# Tuning an antibody Fv against a Crinkler domain protein

The target was a Crinkler effector protein N-terminal domain-containing protein from Boletales.

Target sequence: METLTLNCWVRAQDVSGIFEINISKSMTVGALKKAIKNKQPATFHDIDASRLSLYKPREPVAEPHEENLSNIVLSELGEPLPPLRKLSDLFTAAPPETHIHIIVGMYIAATIIACSYH

Starting Fv, with heavy (HC) and light (LC) chains each numbered sequentially: VH: EVQLVESGGGLVQPGGSLRLSCAASGYSFIFYATNWVRQAPGKGLEWVGWIIAFLDKSTYAADFKRRFTFSLDTSKSTAYLQMNSLRAEDTAVYYCAKNKDPEPEKFHGLAVWGQGTLVTVSS VL: DIQMTQSPSSLSASVGDRVTITCSASQDISKNLNWYQQKPGKAPKVLIYFADNLESGVPSRFSGSGSGTDFTLTISSLQPEDFATYYCQQGYNEPFTFGQGTKVEIK

Here is the predicted structure of the unmutated complex.
Amino acid sequence: METLTLNCWVRAQDVSGIFEINISKSMTVGALKKAIKNKQPATFHDIDASRLSLYKPREPVAEPHEENLSNIVLSELGEPLPPLRKLSDLFTAAPPETHIHIIVGMYIAATIIACSYH
Amino acid sequence: EVQLVESGGGLVQPGGSLRLSCAASGYSFIFYATNWVRQAPGKGLEWVGWIIAFLDKSTYAADFKRRFTFSLDTSKSTAYLQMNSLRAEDTAVYYCAKNKDPEPEKFHGLAVWGQGTLVTVSS
Amino acid sequence: DIQMTQSPSSLSASVGDRVTITCSASQDISKNLNWYQQKPGKAPKVLIYFADNLESGVPSRFSGSGSGTDFTLTISSLQPEDFATYYCQQGYNEPFTFGQGTKVEIK
Repeated sequence: METLTLNCWVRAQDVSGIFEINISKSMTVGALKKAIKNKQPATFHDIDASRLSLYKPREPVAEPHEENLSNIVLSELGEPLPPLRKLSDLFTAAPPETHIHIIVGMYIAATIIACSYH
Repeated sequence: EVQLVESGGGLVQPGGSLRLSCAASGYSFIFYATNWVRQAPGKGLEWVGWIIAFLDKSTYAADFKRRFTFSLDTSKSTAYLQMNSLRAEDTAVYYCAKNKDPEPEKFHGLAVWGQGTLVTVSS
Repeated sequence: DIQMTQSPSSLSASVGDRVTITCSASQDISKNLNWYQQKPGKAPKVLIYFADNLESGVPSRFSGSGSGTDFTLTISSLQPEDFATYYCQQGYNEPFTFGQGTKVEIK
């Protein structure tokens, strides 16, 4: 069973909070949410895994991560990944090892996101 | 166990500045708003404002917008209240408090409070 | 800003009394009203959220009711530990304003 190593970053954290997840490509985005919550128990202690929203940037986020992550606008990342989508459908080749592949957020109603832009 | 601990209170002269800290533990700090509430001696509760890391959002009650600034250090799960141009009427116990729910549209009260830190503004 | 007015400002009661505190909002806030208890030298503690939901660990003698502009906190049989100051707070719109408080004292 082929595995992925995915570098993840929870939005609003310092870049020292970048972490990796090793997961089978046959697993879903929903399973990835559970793996992320289990890897970061303090960060997600009282947040159910189903509440997470995962984003795959069109281009993995290269170094320097601090600068490039500070420029991330959630509305520009596209839609959150659907929970039932297989990781094999999202990552057909091994992702670049020094890049951020997954941005982690939480579902927020569109009205509240619009207010945050101000 | 969810905890918030304020620190940084003390005596300051009018026109002075102080930075309060709110160290949080036991919950998903970046997804919940951290609120600041103050209480002057013998008086009621006054909402100062809140900051929400995940939304990059801060809101201040009108009386505080010009003199008070919220900030965060998410690596330390700590919120800060910078108070400038302090006046005698700013003398109060300052609390930080956690929302019950992470959704900002569900303001179902302040579920956990710190013990407060006293700020005294006097010559 | 939404003004929250509590009544009465203070009251004296005996252990076992039924106590009613009211809170009025300057506009319709639906059920976005929370109640807190504060004892001297202590931080406030949430009792009731969303007008009528009892917070976990709060005794069942506390209850809340109301919607729109008028809200009530009821203590069905006052106990010695209930002598405190009570605050309402609206959760409808920023700034999330508090009422001025109601002090409940022993008679």

All structures and shifts in binding were predicted by computation, and none was confirmed by measurement.

## Around CDR-H1 and CDR-H2

Introducing HC F54M + HC E105N increased the predicted affinity. The starting design could not be placed reliably on the target, but this variant could. In CDR-H2, HC Met54 hydrogen-bonded through its backbone to target Arg11 and lay against target Arg11, Gly105 and Met106, while HC Asn105 in CDR-H3 only grazed target Ala109. A flexible methionine may have fitted that surface better than a rigid ring, though the two changes were not separated. This variant became the reference.

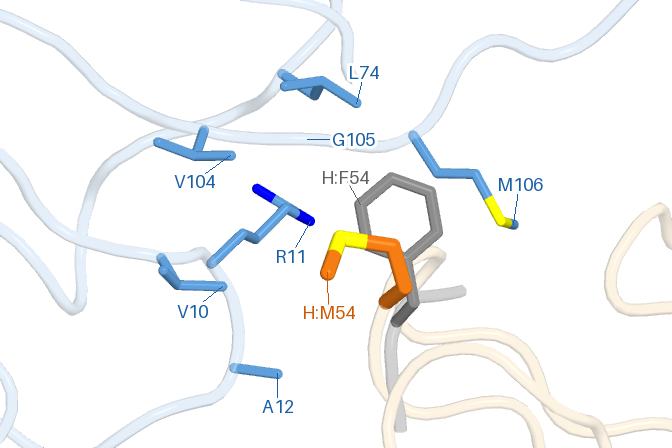
HC F54M near target Arg11, Gly105 and Met106, with the old side chain gray, the new one orange and target residues blue. Only one of the repeated predictions is pictured each time, with dashes for its possible hydrogen bonds; the discussion ignores those that don't recur across predictions.

HC I30V + LC Y92E was predicted to leave complex formation essentially unaffected. In CDR-H1, HC Val30 kept the isoleucine's contact with target Ala12 and added target Gln13, while LC residue 92 in CDR-L3 had no lasting contact as either tyrosine or glutamate. HC Phe31, Thr74 and Ser75 picked up target Val10, Ala12 and Asp14, respectively, but the extra contacts brought no net benefit, and the reference stood.

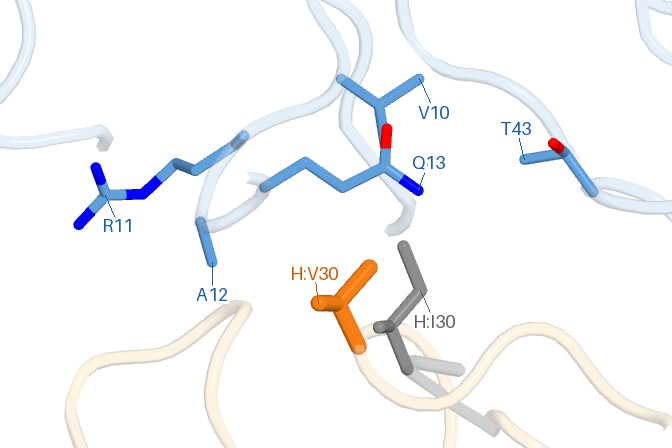
HC I30V beside target Val10, Ala12 and Gln13.

With HC Y27H + LC Y92F, binding was expected to fall far below the reference. The model no longer settled on a reliable complex, and the pair was dropped. HC Tyr27 had only brushed target Asp46 and LC Tyr92 had no steady partner, so the old contacts did not explain the collapse.

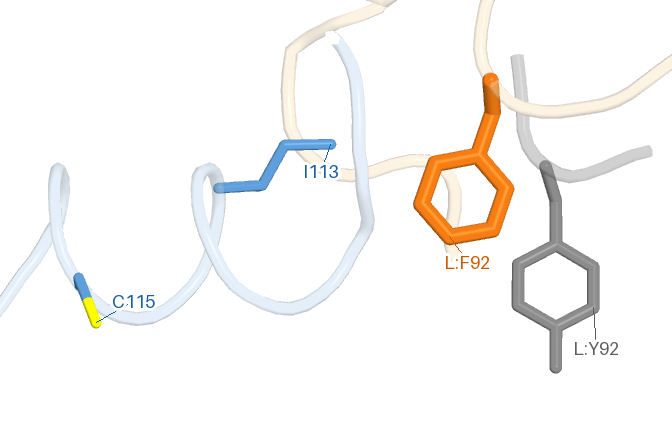
LC Y92F with target Ile113 and Cys115.

HC A53Y + HC M54I was modelled as strongly detrimental to binding, and it too lacked a dependable pose. HC Ala53 had sat just within reach of target Ala12, where a tyrosine may have been too bulky. Isoleucine, branched close to the backbone, could also have disturbed the hydrogen bond and packing of HC Met54 at target Arg11. Neither change was kept.

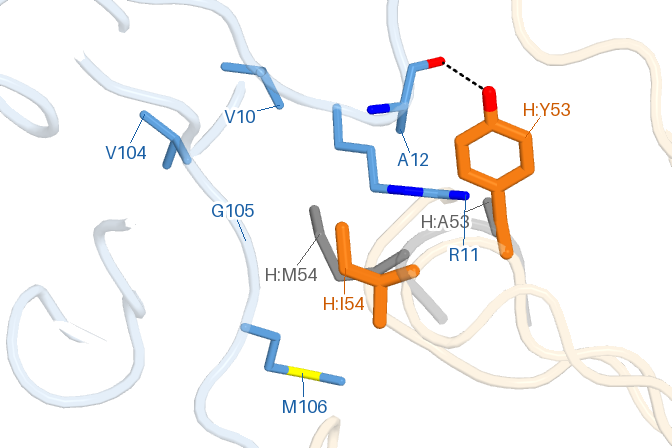
HC A53Y + HC M54I near target Arg11, Ala12, Gly105 and Met106.

Introducing HC S28D + HC F31Y sharply decreased the predicted affinity and left the binder's placement uncertain. HC Ser28 had hydrogen-bonded to target Asp46 and the backbone of target Thr43, so an aspartate would have set one negative charge beside another. HC Phe31 had nestled among target Phe44, Ile47, Leu52 and Met106, a greasy patch likely to offer a tyrosine hydroxyl no partner. Either could have caused the loss, and both were discarded.

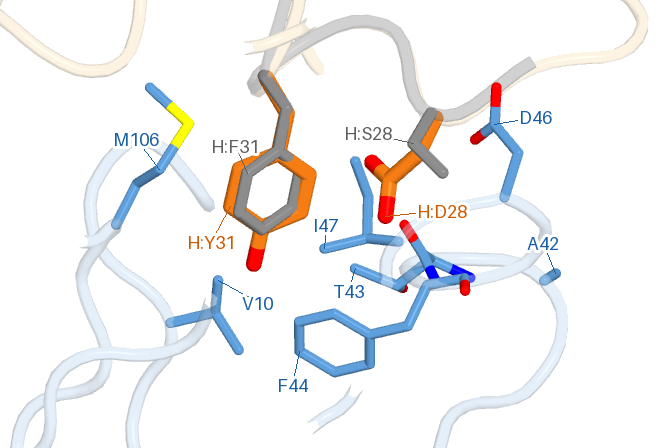
HC S28D + HC F31Y laid onto the reference pose, with target Thr43, Phe44, Asp46, Ile47 and Met106.

## CDR-H3, the light chain and CDR-H2

HC E103N alone made little difference to predicted complex formation. HC Glu103 had formed a salt bridge with target Arg51, which the asparagine scarcely reached. HC Asp101 took over the bridge, however, plausibly offsetting the loss. The reference kept its glutamate.

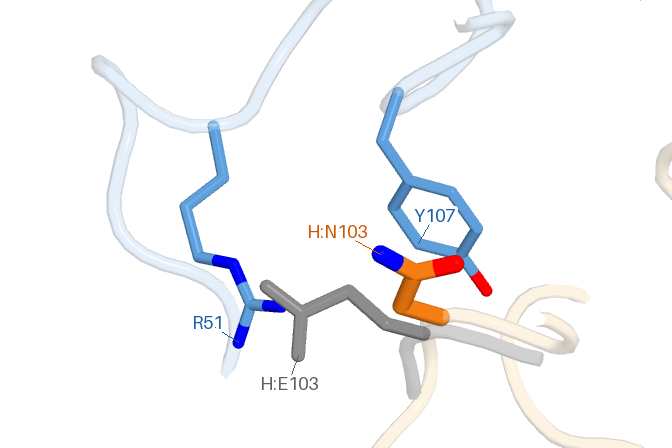
HC E103N beside target Arg51 and Tyr107.

For LC Y92L, binding was expected to stay level with the reference, and the change was not adopted. Neither side chain engaged the target steadily. With both leucine and glutamate tolerated here, HC Y27H became the likelier cause of the collapse seen when it accompanied LC Y92F.

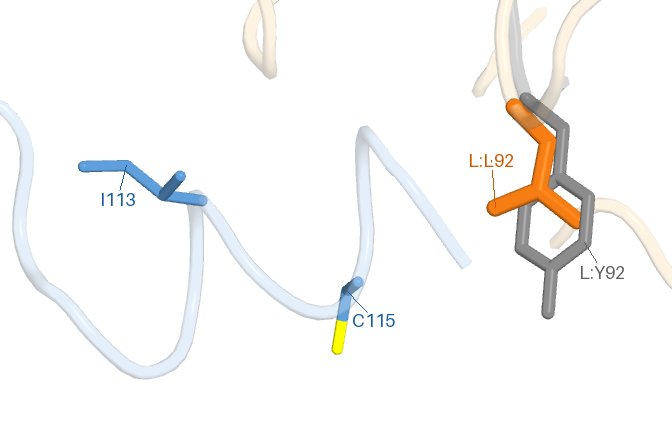
LC Y92L with target Ile113 and Cys115.

HC D56Y + LC K31N was predicted to be beneficial for binding. HC Asp56 had hardly reached target Arg11, whereas the tyrosine rested against target Arg11 and Ala12 and hydrogen-bonded to the latter's backbone. A ring that supplied both surface and a polar group was the likelier contributor, since LC residue 31 in CDR-L1 held no contact before or after, but no variant isolated it. Elsewhere, HC Ile30 gained target Val10 and Gln13, and the salt bridge to target Arg51 passed from HC Glu103 to HC Asp101. Both changes entered the reference.

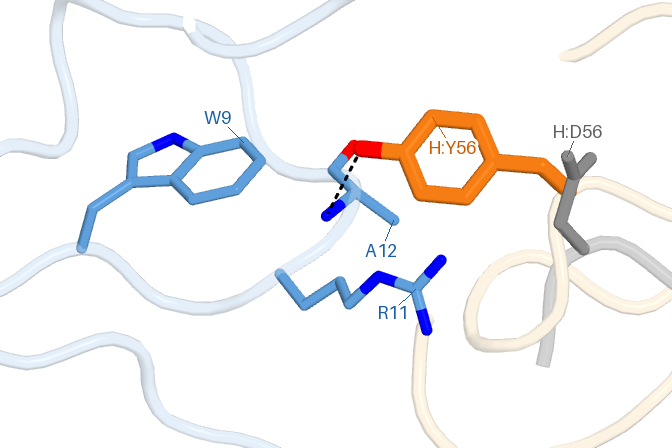
HC D56Y beside target Trp9, Arg11 and Ala12.

## Along CDR-H3 and its neighbours

Introducing HC D101T + HC K106S decreased the computed affinity. Neutral HC Thr101 could not maintain the salt bridge to target Arg51, and HC Ser106 lost the lysine's glancing contact with target Ile113. The pose shifted, and HC Pro102 also came away from target Arg51. This suggested that the charge pair helped to position the loop, although the serine may have contributed. The reference was retained.

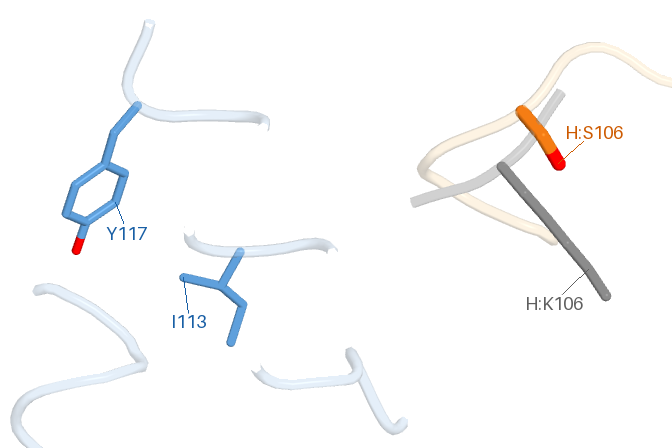
HC K106S with target Ile113 and Tyr117.

HC P104L left modelled complex formation about where it had been. The proline had leaned on target Ile108, while the leucine made only a faint contact with target Ile112. That particular proline contact appeared dispensable, but the leucine offered no advantage and was not carried forward.

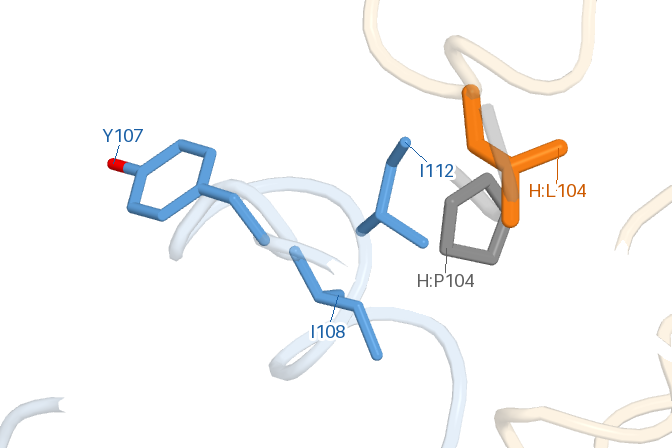
HC P104L near target Tyr107, Ile108 and Ile112.

With HC M54N + HC P102T, binding was expected to decrease relative to the reference. HC Asn54 kept the backbone hydrogen bond and added bonds to the backbones of target Arg11 and Met106, but no longer packed against the arginine. HC Thr102 held on to target Met106 while losing the proline's contacts with target Ile47 and Arg51. As the pose moved, HC Ile30 gained target Ala12 and HC Phe31 lost target Leu52. The new hydrogen bonds apparently did not repay the lost packing, and the pair was set aside.

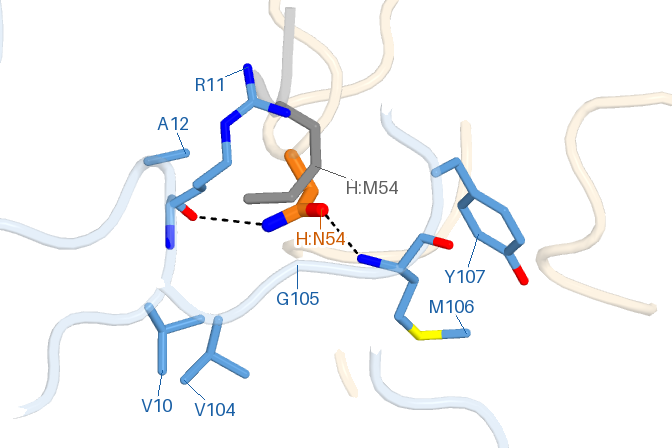
HC M54N among target Arg11, Gly105 and Met106.

HC E103N, tried again on the current reference, was predicted to be strongly beneficial and was kept. The contacts alone did not explain this, since the glutamate had merely skimmed target Arg51, Tyr107 and Ile108, and the asparagine skimmed only the arginine. The background had changed, though. When this change was neutral, HC Glu103 had a salt bridge to give up, but by now HC Asp101 already held that bridge. Removing an unpaired charge near the interface may therefore have relieved repulsion or a desolvation penalty at little cost.

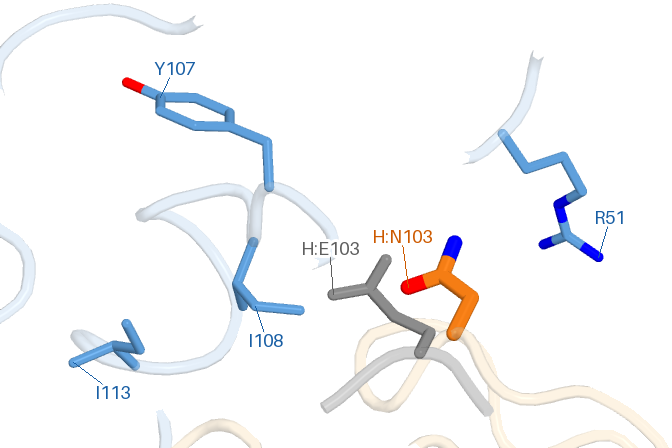
HC E103N with target Arg51, Tyr107, Ile108 and Ile113.

Introducing HC K100T + LC N93T increased the predicted affinity, and this variant became the reference. Neither position made a persistent target contact before or after, and the one gain was HC Phe31 reaching target Val10. An indirect effect on loop shape or charge was possible, but it could not be assigned to either change.

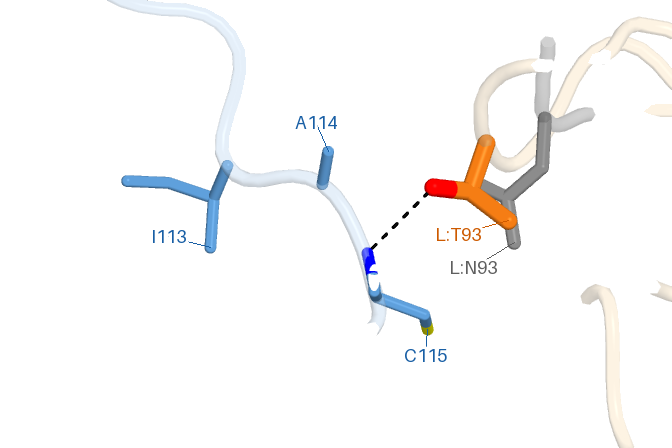
LC N93T with target Ile113, Ala114 and Cys115.

## CDR-H1 and CDR-H3

HC Y32N + HC D101Y was predicted to disfavor complex formation heavily, and no trustworthy pose remained. HC Tyr32 had hydrogen-bonded to target Asp46 while lying against target Ile47, a double role that the shorter asparagine was unlikely to fill. HC Tyr101 replaced the charge paired with target Arg51 with a bulky neutral ring. Two anchors were probably removed at once, and the variant was rejected.

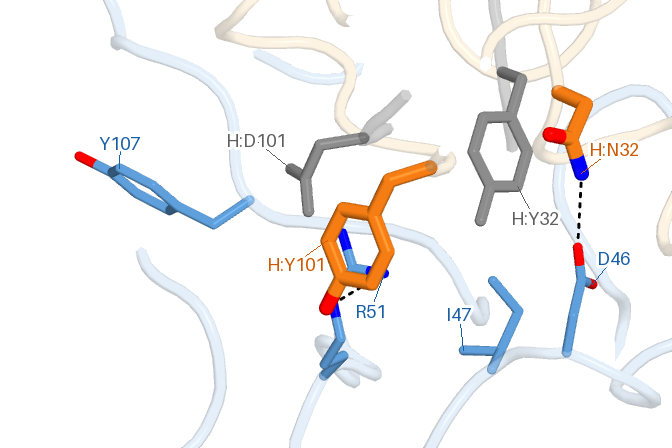
HC Y32N + HC D101Y near target Asp46, Ile47, Arg51 and Tyr107.

For HC P102E + HC N105Y, binding was expected to drop steeply. Locally the contacts looked attractive: HC Glu102 kept target Met106 and turned the proline's packing against target Arg51 into a salt bridge, and HC Tyr105 settled onto target Ile108 and Ile112 where the asparagine had made only slight contacts. However, HC Ile30 lost target Gln13, and HC Phe31 lost target Val10 and Gly105. Losing the proline's rigidity or adding bulk to CDR-H3 may have unseated CDR-H1. The reference was unchanged.

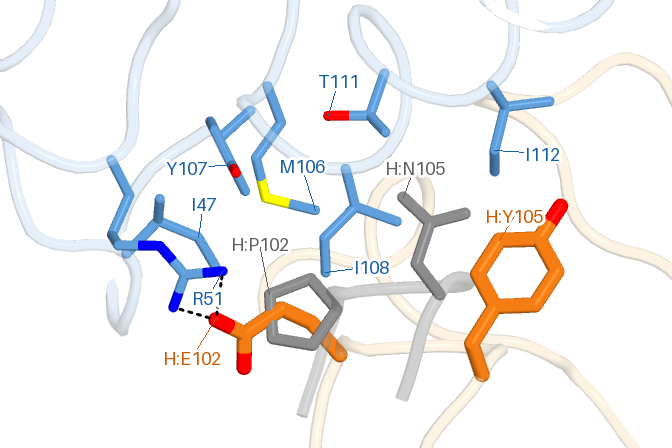
HC P102E + HC N105Y with target Arg51, Met106, Ile108 and Ile112.

HC Y27N was computed to be highly detrimental to binding and was not kept. The tyrosine had only brushed target His45 and Asp46, and the asparagine brushed target Ala42 and Thr43 instead. Next door, HC Ser28 lost its backbone hydrogen bond to target Asp46, and HC Phe31 lost target Gly105. New contacts from HC Met54 to target Ile108 and from HC Asn105 to target Ile112 did not compensate. Together with the histidine variant, this suggested that HC Tyr27 supported the shape of CDR-H1.

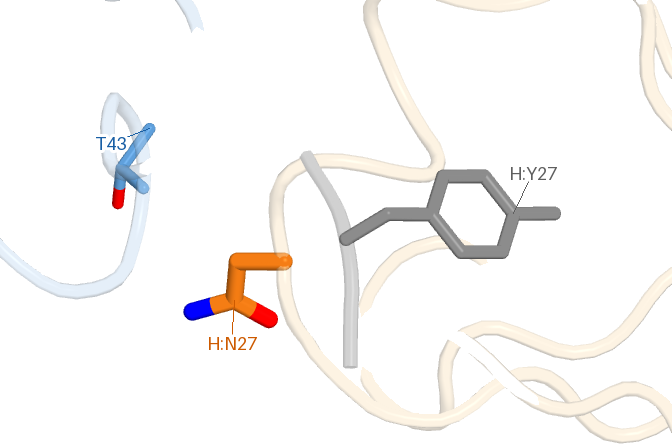
HC Y27N near target Thr43, with the reference binder laid onto the variant's pose.

## The interface as a whole

The best design carried HC F54M + HC D56Y + HC K100T + HC E103N + HC E105N + LC K31N + LC N93T. It had a confidently modelled interface and was predicted to bind far better than the start.

Final sequence: VH: EVQLVESGGGLVQPGGSLRLSCAASGYSFIFYATNWVRQAPGKGLEWVGWIIAMLYKSTYAADFKRRFTFSLDTSKSTAYLQMNSLRAEDTAVYYCAKNTDPNPNKFHGLAVWGQGTLVTVSS VL: DIQMTQSPSSLSASVGDRVTITCSASQDISNNLNWYQQKPGKAPKVLIYFADNLESGVPSRFSGSGSGTDFTLTISSLQPEDFATYYCQQGYTEPFTFGQGTKVEIK

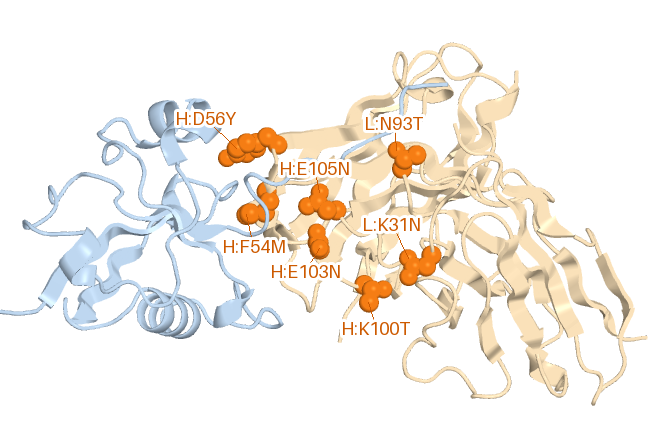
The whole final complex, with the target pale blue, the binder pale orange and side chains that differ from the start as orange spheres.

The predictions favored an interface carried by the heavy chain. In CDR-H1, this meant a small neutral hydrogen bonder at HC Ser28 and a polar aromatic at HC Tyr32, both engaging target Asp46. Between them, HC residue 30 accepted either isoleucine or valine, and the nonpolar ring of HC Phe31 occupied the patch around target Phe44, Ile47, Leu52 and Met106.

In CDR-H2, they favored flexible, hydrophobic HC Met54 and aromatic HC Tyr56 along target Arg11 and Ala12, supported by HC Leu55 against target Ile108 and a hydrogen bond from framework HC Thr74 to the backbone of target Ala12. In CDR-H3, they favored a single acidic partner for target Arg51 at HC Asp101, followed by rigid HC Pro102, with neutral HC Asn103 and the more replaceable HC Pro104 against target Tyr107.

The models argued against extra acidic residues near target Asp46 or around the already paired target Arg51, against bulk at HC positions 53 and 105, and against trading packing for polar contacts, though most of that evidence came from paired changes. They also favored keeping HC Tyr27, however little of the target it touched.